The target was the energy transducer TonB from Allochromatium.

Target sequence: MTALQRAIARHQHYPAGARRHGQTGVATLAFVIESDGRLSQIRLAQSSGHASLDQAALQALARLGRFDPIPKSIGRSRWSLRIPIRFDLK

Starting antibody Fv, numbered sequentially along each chain: VH: EVQLVESGGGLVQPDGSLRLSCAVSGYSVFPGYSWNWIRQAPGKGLEWVASVNPLFIETYNPSVKGRITISRDDSKNTFYLQMNSLRAEDTAVYYCARGDYELFSIYLDVWGQGTLVTVSS VL: DIQLTQSPSSLSASVGDRVTITCRASQSPSPDEINDRNWYQQKPGKAPKLLIYADTNLQSGVPSRFSGSGSGTDFTLTISSLQPEDFATYYCQQARGLTATFGQGTKVEIK

This is the structural model for those sequences.
């Protein structure tokens, strides 16, 4: 698990209703890291199959709000990425 | 110019293993892209096989999951496809391709020329 | 996963003809999901070449006679006036999340 995935996980909340109904899945998000590390343009690239889980994933990334600045080795001033946010029970 | 060159293809027996390599050269910033393998069986269409993104997240076509592994070595500007338990249906030309995420899309903008893998019977 | 069906599977055309190839996805992306629909050209013995990305965006170096559009489960590639170098096989491709699917291809041949 990458450092970014661990950072997102700290802001991830399992919706109580989804947990009660045994709903699981993976929401894939698209986003941009700005040169200073700010996260922007957060969007759903693929639904988990459950709207509550999708919203929880979007909120987790929004609550994080910022990650490390773009490493110079990447050579970009804005860096578009996609990341899966997993919702598993256990 | 960015160039991708596949290597490691050849003839292999069923249940055998093979490792493909894709060397990336030119004015590419290797760590910032996704790296992909696409195959094409003789006379058939294109089939996406696997990708690895800049976060080292690996994604596979379900048809090959469990038998095939993609990896990347950013220090060598090279990525790999390890193929195990090979079957006749894995016979194909294997292309490597660079993927970019710009403009809210994932697209394959630079391709290698392909390497042939033949699984004999 | 989604399935992509191209129509027609093959066609014969003359230089100067207008050609339209349609790709139909088995499912529409939801309104909130990103639209990842692309087109590639492949000539015999050569690697594919990106033509169009995100439905309508022309890749650098691709002639302006190529255009794309998309609506719902359908997206199209149009060649406004076919040239001799355009006789090739064309593939649509859709990405969802971190995966990708190609259509079966459309072969464009000289009439």
């Amino acid at each position: 698990m990458t450092a970014l995935q661990r950072a997102i996980a700290r802001h991830q909340h399992y919706p109580a209703g989804a947990r009660r109904h045994g709903q699981t899945g993976v929401a894939t998000l698209a986003f941009v890291i700005e040169s200073d590390g700010r996260l922007s343009q957060i969007r759903l690239a693929q639904s988990s199959g459950h709207a509550s889980l999708d919203q929880a994933a979007l909120q987790a990334l929004a609550r994080l709000g910022r990650f490390d600045p773009i490493p110079k080795s990447i050579g970009r001033s804005r860096w578009s990425l996609r990341i899966p946010i997993r919702f598993d029970l256990k | 110019e960015v160039q991708l060159v596949e290597s490691g293809g050849g003839l292999v027996q069923p249940d055998g293993s093979l490792r493909l390599s894709c060397a990336v050269s030119g004015y590419s910033v290797f760590p910032g892209y996704s790296w992909n393998w696409i195959r094409q069986a003789p006379g058939k269409g294109l089939e996406w096989v696997a990708s690895v993104n800049p976060l080292f997240i690996e994604t596979y076509n379900p048809s090959v999951k469990g038998r095939i592994t993609i990896s990347r070595d950013d220090s060598k500007n090279t990525f790999y496809l390890q193929m195990n338990s090979l079957r006749a249906e894995d016979t194909a030309v294997y292309y490597c391709a660079r993927g970019d995420y710009e403009l809210f899309s994932i697209y394959l903008d630079v391709w290698g020329q392909g390497t042939l893998v033949t699984v004999s019977s | 996963d989604i399935q992509l069906t191209q129509s027609p599977s093959s066609l014969s055309a003359s230089v100067g003809d207008r050609v339209t190839i349609t790709c139909r996805a088995s499912q529409s992306p939801s309104p909130d999901e990103i639209n990842d629909r692309n087109w590639y050209q492949q000539k015999p013995g050569k690697a594919p070449k990106l033509l169009i990305y995100a439905d309508t965006n022309l890749q650098s170096g691709v002639p302006s006679r190529f255009s794309g559009s998309g609506s719902g489960t359908d997206f199209t590639l149009t060649i406004s006036s076919l040239q001799p170098e355009d006789f090739a096989t064309y593939y649509c491709q859709q990405a969802r999340g971190l995966t990708a699917t190609f259509g079966q291809g459309t072969k464009v041949e000289i009439k």

All the structures and binding effects here were computed, not measured at the bench.

## Design 1

We began with VH G32N + VH P54N. The glycine's backbone had hydrogen-bonded to TonB W79, and the proline had rested against W79 and L81.

Predicted binding was weaker than at the start. Both asparagines bonded to TonB's backbone, but VH 54 lost its nonpolar contacts, which the new bonds may not have repaid.

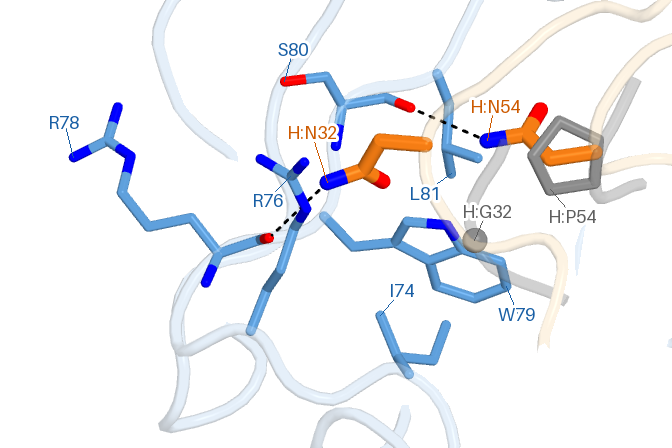
VH G32N + VH P54N near TonB W79, S80 and L81, with old side chains gray, new ones orange and target residues blue. Each close-up shows one of several predicted models, with close polar atoms joined by dashes; only those that persist from model to model count as bonds in the text.

## Design 2

Back on the starting sequence came VH Y101F + VH S105D. The tyrosine had lain along TonB S80, L81 and R82, while the serine had grazed R82.

This pair was predicted to bind far more weakly. The phenylalanine kept only TonB S80, and the aspartate formed no salt bridge with R82. Perhaps the missing hydroxyl had helped seat the ring, though either change could have been responsible.

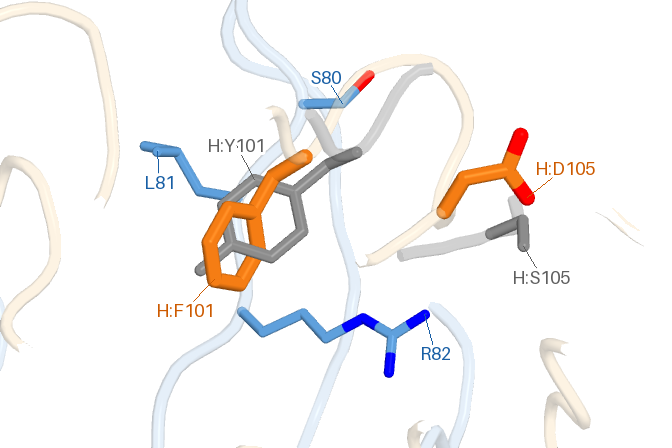
VH Y101F + VH S105D beside TonB S80, L81 and R82.

## Design 3

VH L55I + VH I57V altered residues touching TonB I83 and P84, respectively.

Predicted binding hardly moved, so the starting sequence stayed. Both contacts survived, suggesting that this nonpolar patch tolerated similar aliphatic shapes.

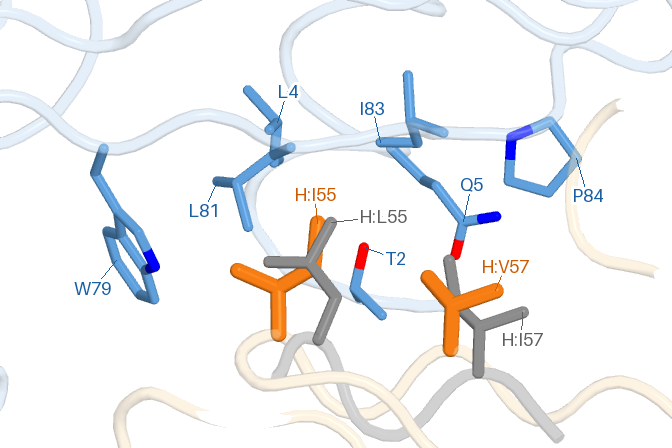
VH L55I + VH I57V near TonB L4, I83 and P84.

## Design 4

Next was VH N53Q + VH I57L + VH F104T. The asparagine had brushed TonB R82, the isoleucine had met P84, and the phenylalanine had leaned on Q41 and R43.

Modelled binding was about the same, and nothing was kept. The longer glutamine reached the backbone of TonB R82, while the leucine and threonine made only faint contact. Gains and losses may have cancelled.

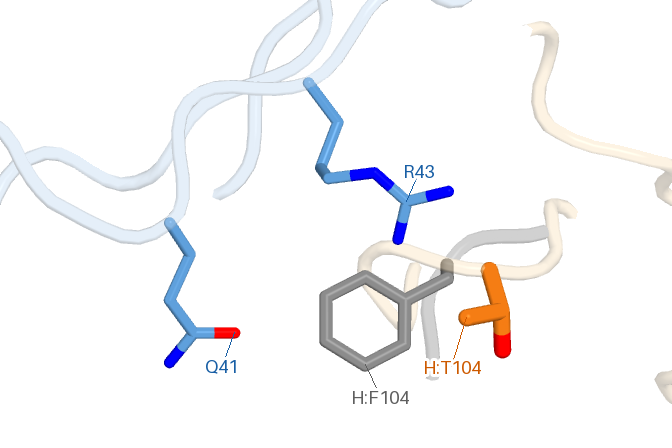
VH F104T beside TonB Q41 and R43.

## Design 5

VH P31G + VH F104T + VL R96Y replaced that phenylalanine again. The proline had skimmed TonB S73, I74 and W79, and the arginine had scarcely reached Q46.

The result was predicted to bind more tightly and became the best design so far, with all three changes carried forward. The tyrosine settled against TonB Q46, while VH Y27 and VH G32 gained hydrogen bonds to I74 and R76. Glycine may have let its loop adjust, but no change was tested alone.

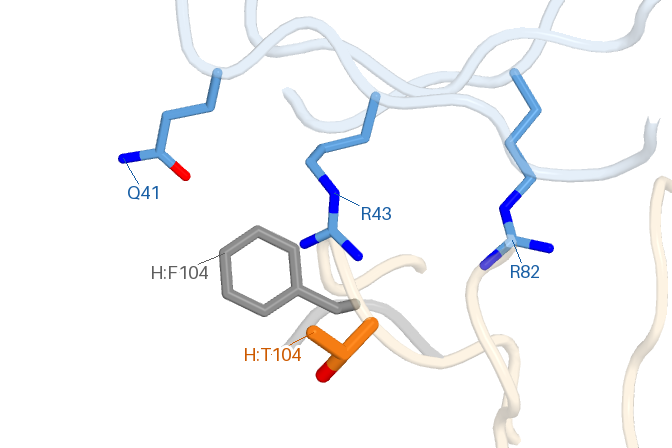
VH F104T with TonB Q41, R43 and R82.

## Design 6

On that background came VH L55I + VL G97R. The leucine had sat among TonB L4, L81 and I83, and the glycine's backbone had bonded to R82.

Predicted binding was much weaker, with no reliable placement of the antibody. Since VH L55I had been tolerated in design 3, suspicion fell on putting a bulky positive residue near TonB R82.

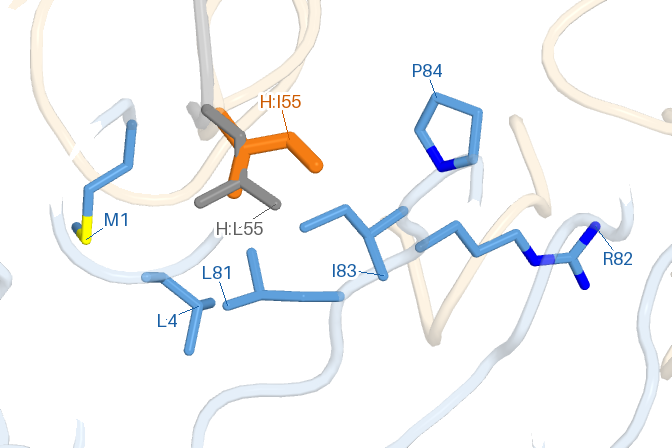
VH L55I overlaid on the earlier pose, near TonB L4, L81 and I83.

## Design 7

In VH P54W + VL D36Y, the proline had contacted TonB W79 and L81. The aspartate had no consistent partner in the best design so far.

This design was predicted to bind far more weakly, and its position was uncertain. Tryptophan may have been too large for the proline's place.

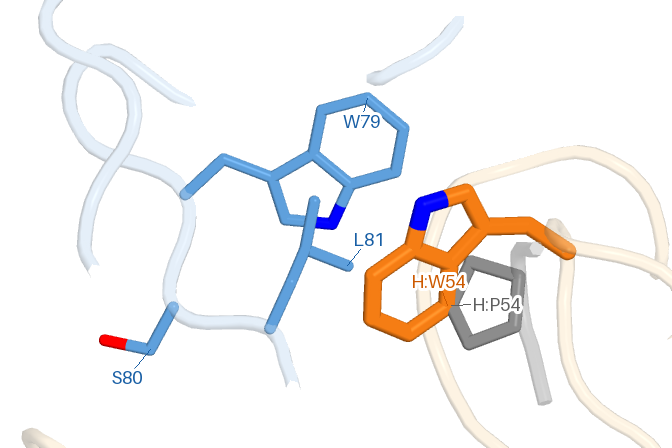
VH P54W superimposed on the earlier pose, beside TonB W79 and L81.

## Design 8

VH G32S + VL Y96L changed a glycine whose backbone had bonded to TonB R76 and W79, and the tyrosine against Q46.

Computed binding weakened sharply, leaving no trustworthy complex to inspect. Losing either the glycine's flexibility or the tyrosine's flat ring could have mattered.

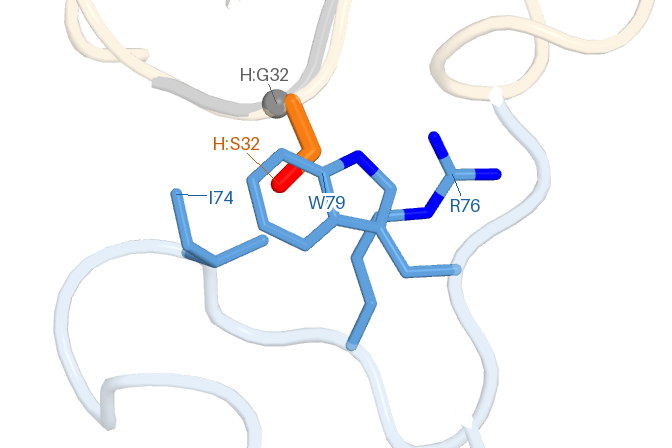
VH G32S laid onto the earlier pose, with TonB I74, R76 and W79.

## Design 9

VH P54V + VH I106V put valines where proline had met TonB W79 and L81 and isoleucine had met R82.

Modest as they looked, the changes gave much weaker predicted binding and no dependable pose. Nonpolar character alone was apparently not enough at one or both sites.

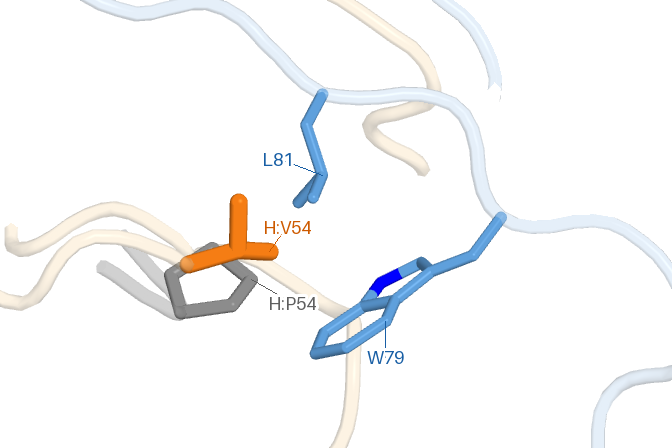
VH P54V placed in the earlier pose, next to TonB W79 and L81.

## Design 10

Then came VH F56G + VH L103G + VL I34E. The phenylalanine had lacked a steady partner, and the leucine had touched TonB A30, Q41 and R43. The isoleucine had lain against R43 and A45, pairing its backbone with L44.

The trio was predicted to bind far more weakly and could not be placed with confidence. One possible cause was a charge where isoleucine had sheltered the backbone pairing.

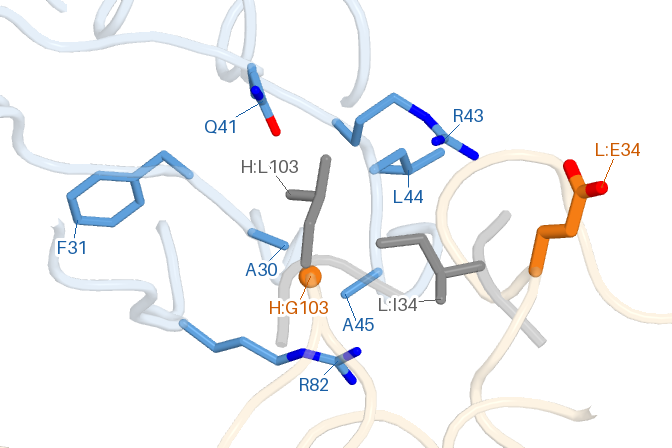
VL I34E + VH L103G overlaid on the earlier pose, near TonB A30, R43, L44 and A45.

## Design 11

VH G31K + VH N53S replaced residues that had only grazed TonB I74 and R82, respectively.

Predicted binding fell steeply, and no clear arrangement emerged. Those slight original contacts did not explain the loss.

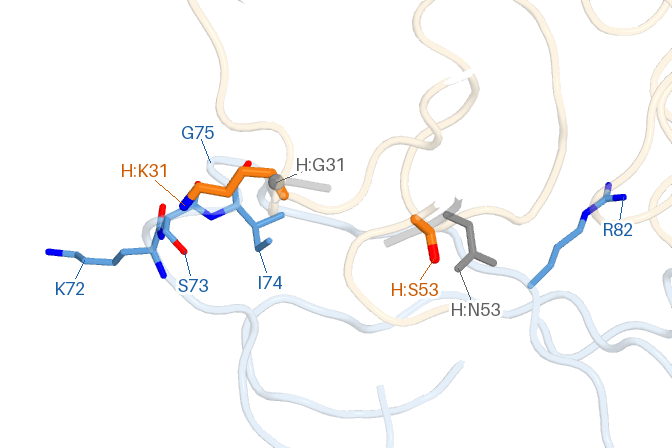
VH G31K + VH N53S mapped onto the earlier pose, with TonB I74 and R82.

## Design 12

In VH Y33I + VH S105K + VL Y96E, the tyrosines had rested on TonB R76 and Q46, respectively, and the serine had brushed R82.

The combination was predicted to bind much more weakly, without a credible pose. Removing two aromatic contacts may have hurt, as may setting lysine near an arginine.

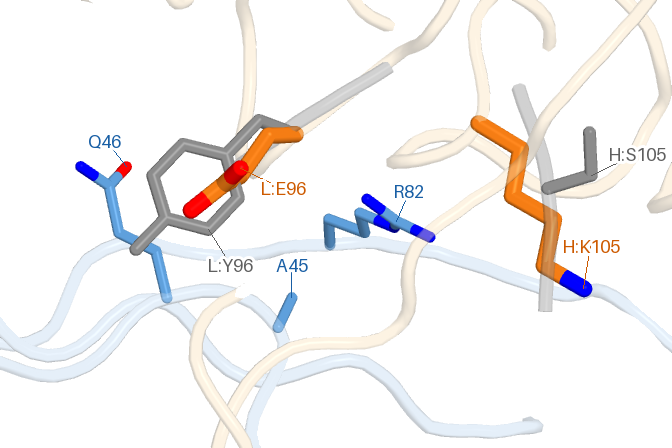
VL Y96E + VH S105K superimposed on the earlier pose, beside TonB Q46 and R82.

## Design 13

VH N53Q + VH L103G revisited the asparagine at the edge of TonB R82 and the leucine against A30, Q41 and R43.

Predicted binding was tighter, and both changes entered the best design so far. The glutamine lay against TonB R82 and bonded to its backbone, while the glycine's backbone bonded to S80. VH S28 and VH G31 paired with the backbone of I74 and R76, as VH Y27 and VH G32 lost their bonds.

Trading bulk for backbone contact may have improved the fit. Both changes had appeared in discarded designs, so their company evidently mattered.

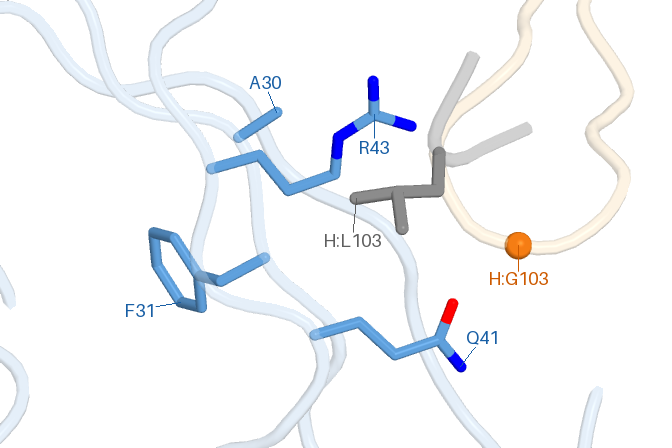
VH L103G near TonB A30, Q41 and R43.

## Design 14

With VL D32N + VL G97P, we turned to an aspartate just reaching TonB L44 and the glycine bonded to R82.

This design was predicted to bind far more weakly. Proline touched TonB T28, A45 and Q46, but the R82 bond vanished, as did bonds from VH S28 and VH Y101. Its rigid ring may have forced an unsuitable loop shape.

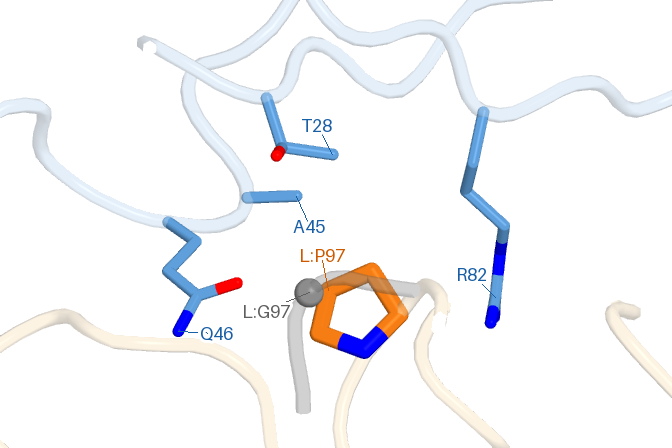
VL G97P among TonB T28, A45, Q46 and R82.

## Design 15

VH F30W + VH L55F enlarged two side chains. The phenylalanine had skimmed TonB S73 and W79, and the leucine had nestled against L4, F67 and W79.

Modelled binding was much weaker. The tryptophan reached TonB I74 and the new phenylalanine spread over a wider patch, yet VH S28, VH G31 and VH Y101 lost backbone bonds. The added bulk may have pushed the loops out of register.

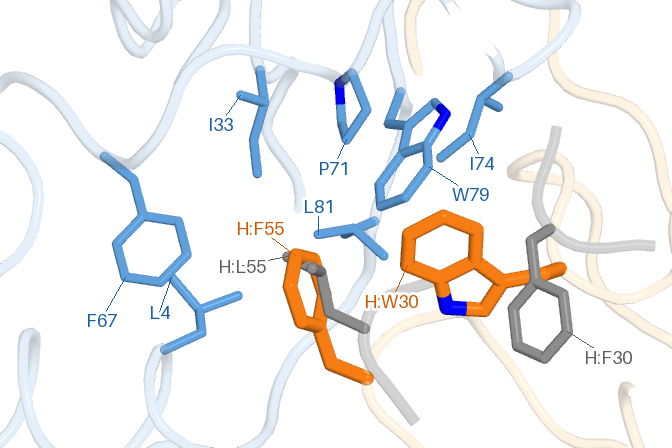
VH F30W + VH L55F with TonB L4, F67, I74 and W79.

## Design 16

VL P29V + VL A95V changed a proline with no lasting target contact and an alanine that had lightly touched TonB R82.

The pair was predicted to bind more tightly and was kept in the best design so far. Neither valine added contacts, but VL I34 gained a backbone bond with TonB A45, suggesting an indirect effect on loop shape.

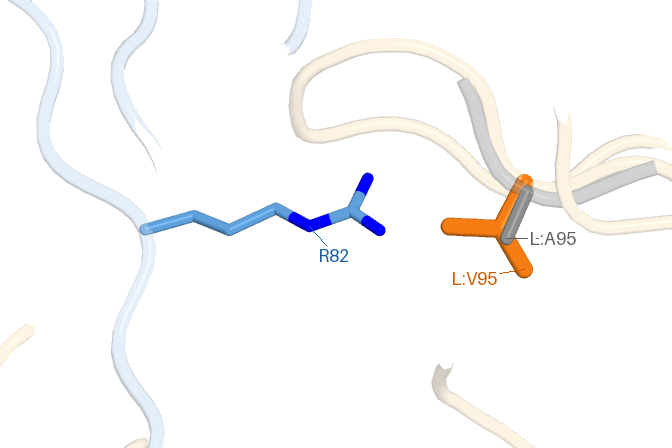
VL A95V beside TonB R82.

## Design 17

In VL I34D + VL G97Q, the isoleucine had touched TonB R43 and A45 and paired with the backbone of L44 and A45. The glycine had bonded to R82.

Far weaker binding was predicted, with the placement unresolved. An acid at VL 34 and a side chain at VL 97 had each accompanied earlier losses, so either could have contributed.

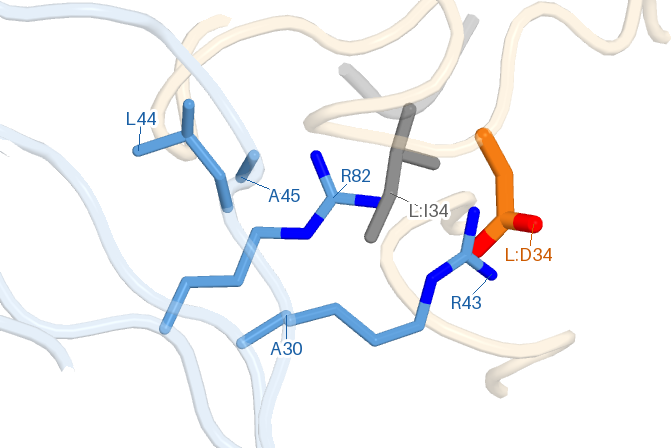
VL I34D laid onto the earlier pose, near TonB R43, L44 and A45.

## Design 18

VH Y27D + VL G97N replaced a tyrosine resting on TonB G75 and that same glycine bonded to R82.

This design was predicted to bind more weakly. The aspartate formed a salt bridge with TonB R76, but VH D100 and VH G31 lost their bonds to it. The asparagine bonded to T28 and Q46 instead of R82. The new interactions seemed to displace more useful ones.

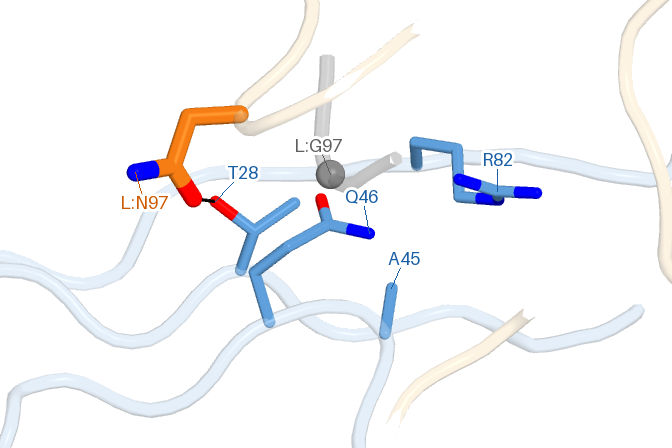
VL G97N with TonB T28, Q46 and R82.

## What the predictions favored

Design 16 was the best overall, predicted to bind far more tightly than the start. It carried VH P31G + VH N53Q + VH L103G + VH F104T + VL P29V + VL A95V + VL R96Y.

Final sequence: VH: EVQLVESGGGLVQPDGSLRLSCAVSGYSVFGGYSWNWIRQAPGKGLEWVASVQPLFIETYNPSVKGRITISRDDSKNTFYLQMNSLRAEDTAVYYCARGDYEGTSIYLDVWGQGTLVTVSS VL: DIQLTQSPSSLSASVGDRVTITCRASQSVSPDEINDRNWYQQKPGKAPKLLIYADTNLQSGVPSRFSGSGSGTDFTLTISSLQPEDFATYYCQQVYGLTATFGQGTKVEIK

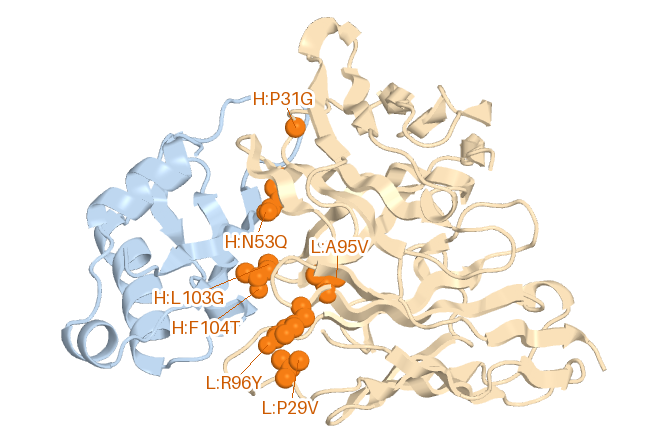
The final complex, with TonB pale blue, the antibody pale orange and side chains that differ from the start as orange spheres.

The predictions favored hydrogen bonds involving the backbone along TonB's strands and its R76 loop. Glycines at VH 31, VH 103 and VL 97 supplied such bonds, as did VH Q53, VH Y101, VH T104, VL E33 and VL I34. Acidic VH D100 and VL D36 paired with TonB R76 and R82, and aromatic VH Y33 and VL Y96 lay against R76 and Q46. VH P54 and the aliphatic VH L55 and VH I57 covered the nonpolar patch around W79, L81 and I83, while VH I106 and VL L98 flanked R82.

Because changes always came in groups, the warnings remained inferences. The predictions argued against replacing VH P54 or VL G97, putting an acid at VL 34, removing the ring at VL 96, and adding bulk or charge at the expense of existing backbone bonds.